Antibody Fv mutants against a salmonid CARD domain-containing protein

A helical surface that mixes acidic, basic and nonpolar side chains poses a chemical problem: an antibody has to cover the nonpolar patches without stripping water from charges it cannot pair. The target here, a CARD domain-containing protein from Salmoninae, presents such a site. All structures and binding outcomes below are computational predictions, with no experimental measurement behind them.

Target sequence: MAAEGLNKERVNMVKRLTEANIKCLVDILFSKNVINQFEKEAIMEAHGRADKARFLVDITYAKGERASELMITLLKEVDPTLYNDIFLRTDSMDCMDGSTVFNMR

Starting Fv: VH: QVQLVQSGAEVKKPGASVKVSCKASGYTFTNYTMHWVRQAPGQGLEWMGYIQPKAGYTKYNEKFRGKATMTSDTSASTAYMELSSLRSDDTAVYYCARDGDDDEPFLYWGQGTTVTVSS VL: DIVMTQSPSTLSASVGDRVTITCKASQDVIDELAWYQQKPGKAPKLLISDADNLQSGVPSRFSGSGSGTEFTLTISSLQPDDFATYFCQQSAYILLTFGQGTKLEIK

Predicted complex (target, then binder):
Amino acid sequence: MAAEGLNKERVNMVKRLTEANIKCLVDILFSKNVINQFEKEAIMEAHGRADKARFLVDITYAKGERASELMITLLKEVDPTLYNDIFLRTDSMDCMDGSTVFNMR
Amino acid sequence: QVQLVQSGAEVKKPGASVKVSCKASGYTFTNYTMHWVRQAPGQGLEWMGYIQPKAGYTKYNEKFRGKATMTSDTSASTAYMELSSLRSDDTAVYYCARDGDDDEPFLYWGQGTTVTVSS
Amino acid sequence: DIVMTQSPSTLSASVGDRVTITCKASQDVIDELAWYQQKPGKAPKLLISDADNLQSGVPSRFSGSGSGTEFTLTISSLQPDDFATYFCQQSAYILLTFGQGTKLEIK
């Protein structure tokens, strides 16, 4: 499910989300009322990119399945290359035909 | 020179509450998450949660939800962790900890606060 | 929840010995694995971050290795100062978890 997928890939999200990606995702999630002003501030006021990424993932995960699915979909729009590397490699390009194999992580 | 200085040892009776403080110095308090870690006597380390002081956002290990309340006073550069409805199995050393600037997990630790709950 | 399992639980060794402590994660943590040393009555001390990154001021006889689910902490030549309990910890997942600890006793 999307929330479990977000937690499974948390380490990759934290390592690879850029400051620009984080800002864009937060702005969209806020504009769609998925996160409130308090949550937006918790993310954007964190020291360093990695902590912002952790708070973004952790807060979105806590919001549940629909919020997590939206974030993954938004990542595809915001950074299609990163989305492909994290979620297509982990997920389902091969699931219709067999097991998925990680080459990179 | 990051320093985390915790309040002194506490002896409490079952049913009471206790508030442990962690005063930070040597850095901008509001820019960093403060974690809390528990260690029961003779046992291992257990992550309790964190507070992000600027916005007051908290994340708890579900084991401690309802038991622990994490707060901060940004004007005093101090994080707090309050334990409610104390029981004898809340007897432990409680640490505050902060990550390093290069994402080193729990590079800085307070000295620990021993909370003893006895009837 | 990600379970971190250390082995052995207690290790007795002599000064000068090479010792290894193993940490197994129940799921892939990539390299988000830290090692801590704790001496009696003191706070834990971070020794190694990201599986193999030795912290400043930690003696070079300490090293870490591994990735994914299996990690080791090695002390190449045990010193009396190394008597302590050692913990691994993962930070890959939302719930941070520690191993149960390995008590290193010097004979």

Numbering runs sequentially along each chain, without an antibody numbering scheme. Each mutant is built on and compared with the parent, the best design so far.

Mutant 1. Heavy-chain N31Y and light-chain I30Y are made together. Asn31, in CDR-H1, shares a backbone hydrogen bond with target His47, and Ile30, in CDR-L1, rests on target Val11. Computed binding goes up, and this mutant becomes the parent. Tyr31 only grazes target Glu45, Ala46 and His47, while Tyr30 stays against Val11. Heavy-chain Asp103 moves away from the like charge of target Asp51, and light-chain Glu32 and Ala92 lose some packing. A ring may cover Val11 better, but this pair alone cannot assign the credit.

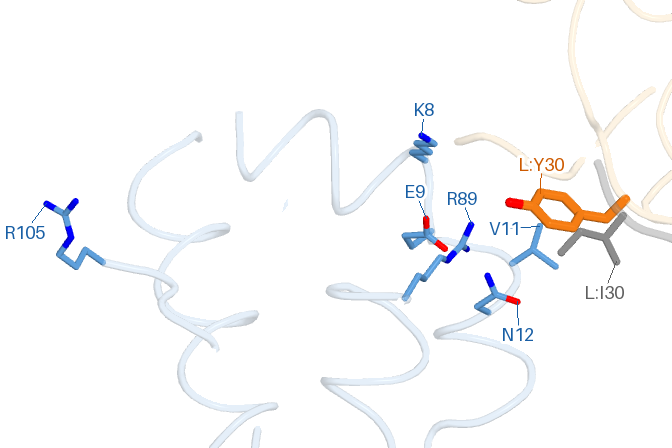
Light-chain I30Y, with the old side chain in gray, the new one in orange and target residues, including Lys8, Val11 and Asn12, in blue. Only one of the repeated predictions is pictured each time, with dashes for its possible hydrogen bonds; the discussion ignores those that don't recur across predictions.

Mutant 2. Heavy-chain D101Y replaces a CDR-H3 aspartate lying against target His47. Computed binding is about the same, so the parent stays. Tyr101 hardly reaches His47. Neighboring heavy-chain Asp102 gains packing and a hydrogen bond to the backbone of target Ala50, but also approaches target Asp51, so gains and losses may cancel.

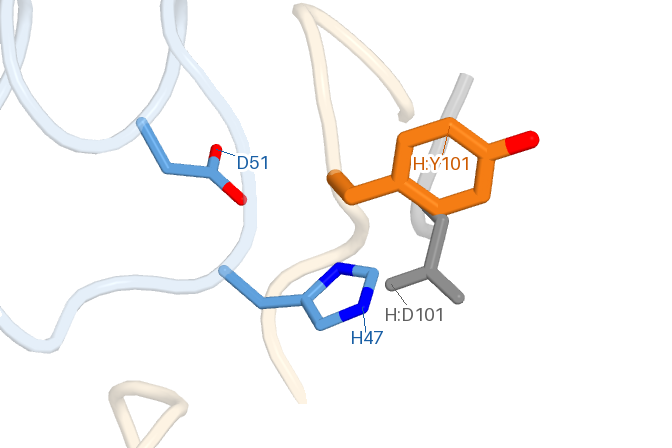
Heavy-chain D101Y beside target His47 and Asp51.

Mutant 3. Light-chain Y30E puts an acid in place of the ring on target Val11. The mutant is predicted to bind more weakly. Glu30 keeps the Val11 contact and adds a hydrogen bond to target Asn12, while heavy-chain Asp103 again nears target Asp51. A carboxylate is probably a poorer cover for valine than a ring, even with the added bond.

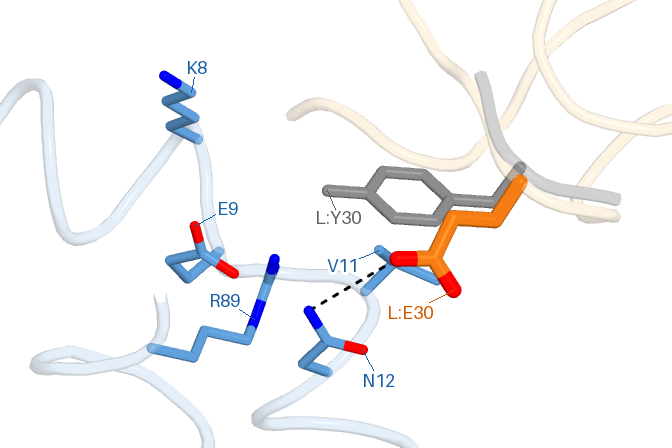
Light-chain Y30E with target Lys8, Glu9, Val11 and Asn12.

Mutant 4. Light-chain E32I changes a CDR-L1 glutamate that touches target Val11 and forms a salt bridge with target Lys15. Predicted binding holds level, and the parent is kept. Ile32 retains the Val11 contact without the bridge. Either that ion pair contributes little, or a more nonpolar contact makes up for it.

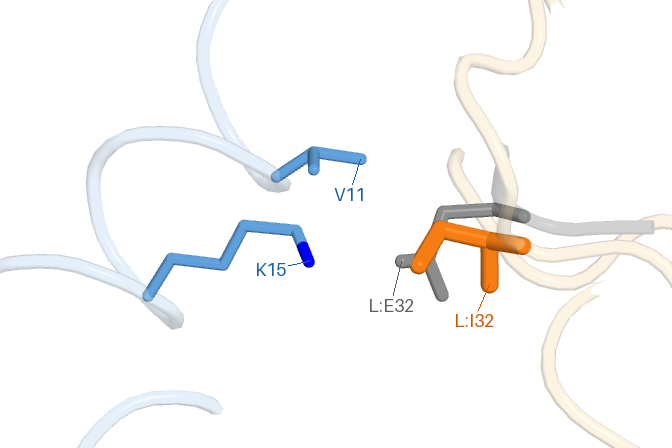
Light-chain E32I next to target Val11 and Lys15.

Mutant 5. Light-chain Y30W enlarges the ring that sits on target Val11. There is little change in computed binding, and Tyr30 stays. Trp30 lies against the same valine, suggesting that either aromatic side chain can serve here.

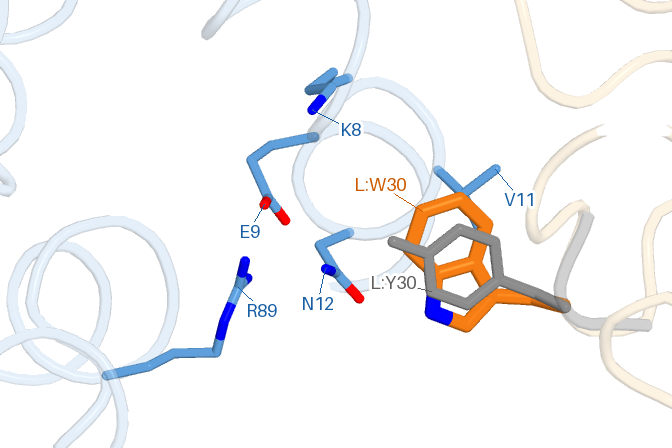
Light-chain Y30W near target Lys8, Val11 and Asn12.

Mutant 6. Light-chain Y93Q removes a CDR-L3 ring that lies across target Asn7 and Lys8. This mutant is expected to be a weaker binder. Gln93 merely brushes those residues and target Arg10. The lost ring packing likely outweighs a new contact between heavy-chain Tyr57 and target Ala62.

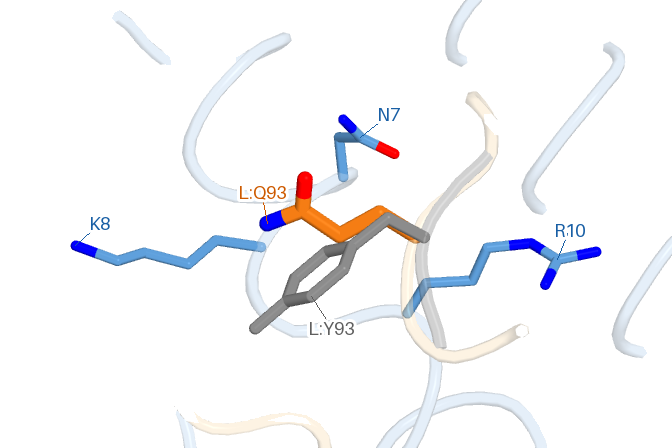
Light-chain Y93Q with target Asn7, Lys8 and Arg10.

Mutant 7. Light-chain A92E alters a CDR-L3 alanine in faint contact with target Asn7, Arg10 and Val11. Computed binding goes down sharply. The complex cannot be modelled reliably, so there are no new contacts to interpret. Perhaps the loop sits too close to the target helix to fit a longer side chain.

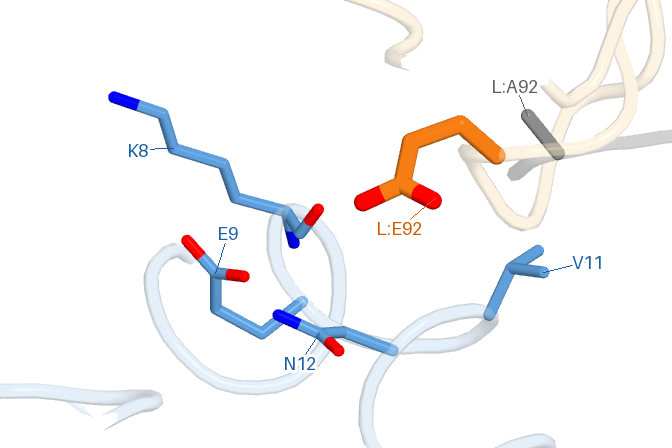
Light-chain A92E with target Lys8, Glu9, Val11 and Asn12.

Mutant 8. Light-chain Y30E is combined with light-chain S91Q. In the parent, Tyr30 covers target Val11, and the backbone of Ser91, in CDR-L3, hydrogen-bonds to target Arg10. The pair is predicted to bind more weakly. Both contacts persist, and heavy-chain Asp103 draws near target Asp51. Y30E alone also lowers computed binding, so it may explain the result. S91Q offers no evident rescue.

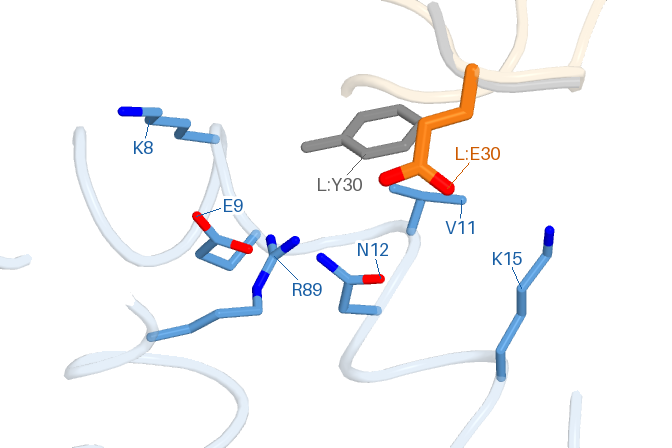
Light-chain Y30E in the double mutant, near target Val11, Asn12 and Lys15.

Mutant 9. Light-chain E32W substitutes tryptophan for the glutamate that meets target Val11 and pairs with target Lys15. A much weaker binder is expected, and no dependable bound arrangement emerges. Since isoleucine removes the same charge without penalty, the bulk of the indole is the likelier cause.

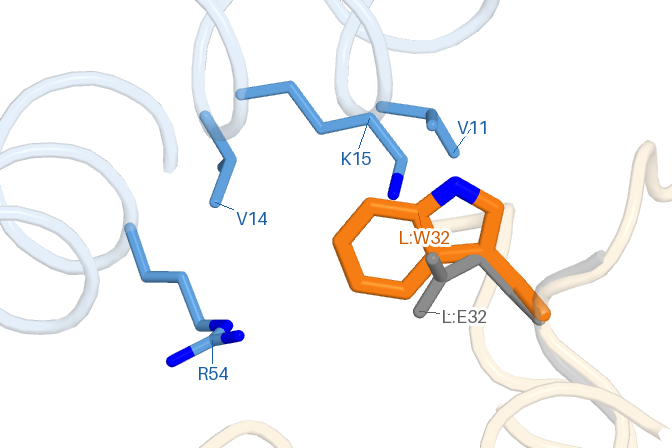
Light-chain E32W laid onto the parent's pose, with target Val11, Val14, Lys15 and Arg54.

Mutant 10. Light-chain A92W places an indole where alanine skims target Asn7, Arg10 and Val11. Computed binding drops far below the parent's, and the placement of the Fv is uncertain. With both an acid and an aromatic disfavored here, limited room is a more plausible explanation than charge.

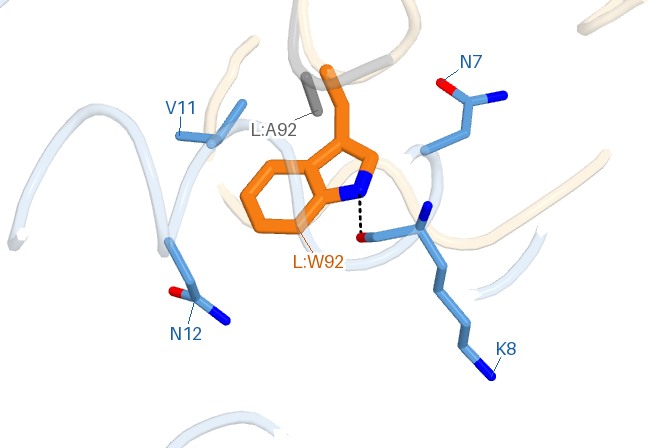
Light-chain A92W with target Asn7, Lys8, Val11 and Asn12.

Mutant 11. Light-chain D31W replaces a CDR-L1 aspartate that is salt-bridged to target Lys15. Computed binding goes down. Trp31 leans on target Lys15 and Arg105, but this packing apparently does not repay the loss of a complementary charge beside two basic residues.

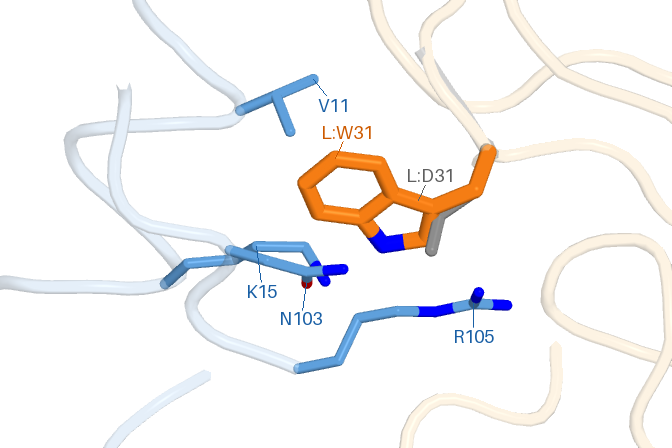
Light-chain D31W with target Val11, Lys15 and Arg105.

Mutant 12. Heavy-chain Y31N restores the starting asparagine, alongside light-chain Y30W. Tyr31 lightly touches target Glu45, Ala46 and His47, and Tyr30 rests on target Val11. The mutant is predicted to bind about as tightly as the parent, which is retained. Both positions keep their contacts, and heavy-chain Asp103 approaches target Asp51 at no apparent cost. Comparison with mutant 5 suggests that heavy-chain Tyr31 matters little, so the gain in mutant 1 probably comes from the light-chain ring.

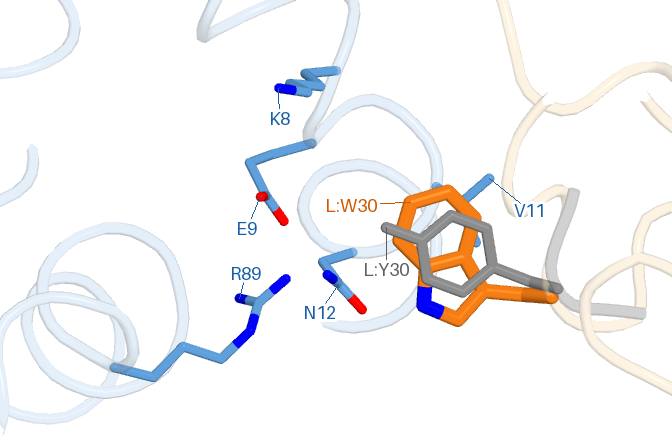
Light-chain Y30W in the double mutant, beside target Lys8, Val11 and Asn12.

Mutant 13. Light-chain A92Y and Y93D change adjacent residues: the alanine near target Asn7, Arg10 and Val11, and the tyrosine on target Asn7 and Lys8. This mutant is predicted to bind far more weakly, and its contacts are too uncertain to read. Crowding at 92 and loss of the ring at 93 would both fit earlier mutants, but their shares cannot be separated.

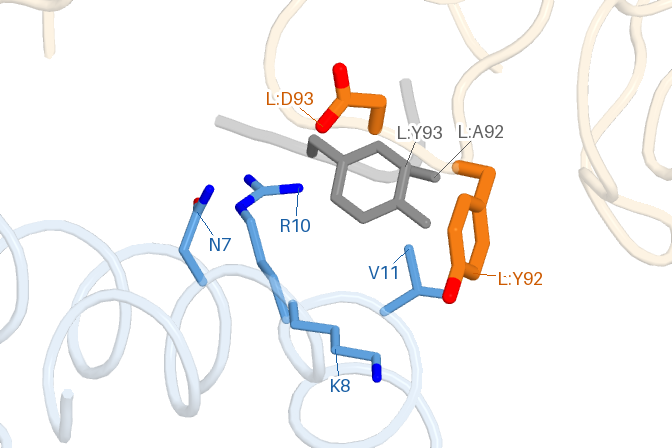
Light-chain A92Y and Y93D with target Asn7, Lys8, Arg10 and Val11.

Mutant 14. Light-chain I94S shortens a CDR-L3 residue that contacts target Asn7, Asp58 and Tyr61 and hydrogen-bonds to Asn7 through its backbone. The mutant is expected to be a stronger binder and becomes the parent. Ser94 keeps that bond and the Tyr61 contact. In the heavy chain, Tyr50 now meets target Phe55, Tyr57 meets target Phe38, and Gln52 bonds to the backbone of target Ala42. Heavy-chain Lys54 loses its salt bridge with target Glu45, and heavy-chain Asp101 leaves target His47. A small polar residue may suit the neighborhood of Asp58 and let CDR-H2 settle onto the aromatic patch.

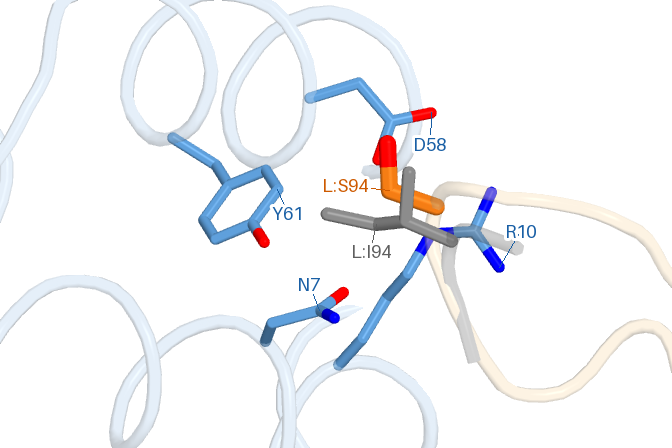
Light-chain I94S among target Asn7, Arg10, Asp58 and Tyr61.

Mutant 15. Heavy-chain A55T adds a hydroxyl and a methyl to a CDR-H2 alanine resting on target Ala42. Computed binding goes up by a wide margin, and the mutation is kept. Thr55 lies against target Glu41 and Glu45. It probably fills space that alanine leaves open while remaining polar enough for these acidic neighbors.

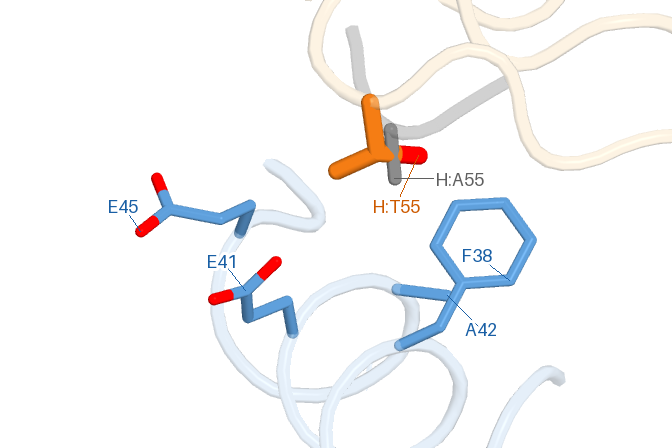
Heavy-chain A55T with target Phe38, Glu41, Ala42 and Glu45.

Mutant 15 is the best design overall and is predicted to bind far more tightly than the starting Fv, with a confidently modelled interface. It carries heavy-chain N31Y and A55T and light-chain I30Y and I94S.

Final Fv: VH: QVQLVQSGAEVKKPGASVKVSCKASGYTFTYYTMHWVRQAPGQGLEWMGYIQPKTGYTKYNEKFRGKATMTSDTSASTAYMELSSLRSDDTAVYYCARDGDDDEPFLYWGQGTTVTVSS VL: DIVMTQSPSTLSASVGDRVTITCKASQDVYDELAWYQQKPGKAPKLLISDADNLQSGVPSRFSGSGSGTEFTLTISSLQPDDFATYFCQQSAYSLLTFGQGTKLEIK

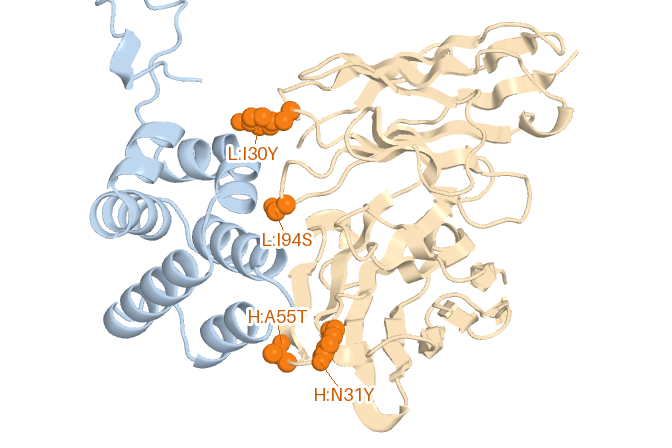
The final complex, with the target in pale blue, the Fv in pale orange and side chains that differ from the start as orange spheres.

In the light chain, the predictions favor an aromatic residue at 30 over target Val11, tyrosine at 93 against target Asn7, and a small polar serine at 94 near target Asp58. The backbones of light-chain 91 and 92 hold target Arg10, with alanine preferred at 92. Aspartate is favored over tryptophan at light-chain 31, although its salt bridge is not among the final contacts, and 32 accepts glutamate or isoleucine.

In the heavy chain, the predictions favor threonine at 55 against target Glu41 and Glu45. Beside it, Lys54 pairs with target Glu45 again, and Tyr50, Gln52 and Tyr57 together cover target Phe38, Ala42, Phe55 and Ile59, though no mutant tests those binder positions. The changes to avoid, by these predictions, lie in the light chain: larger side chains at 92, tryptophan at 31 or 32, glutamate at 30 and loss of the ring at 93.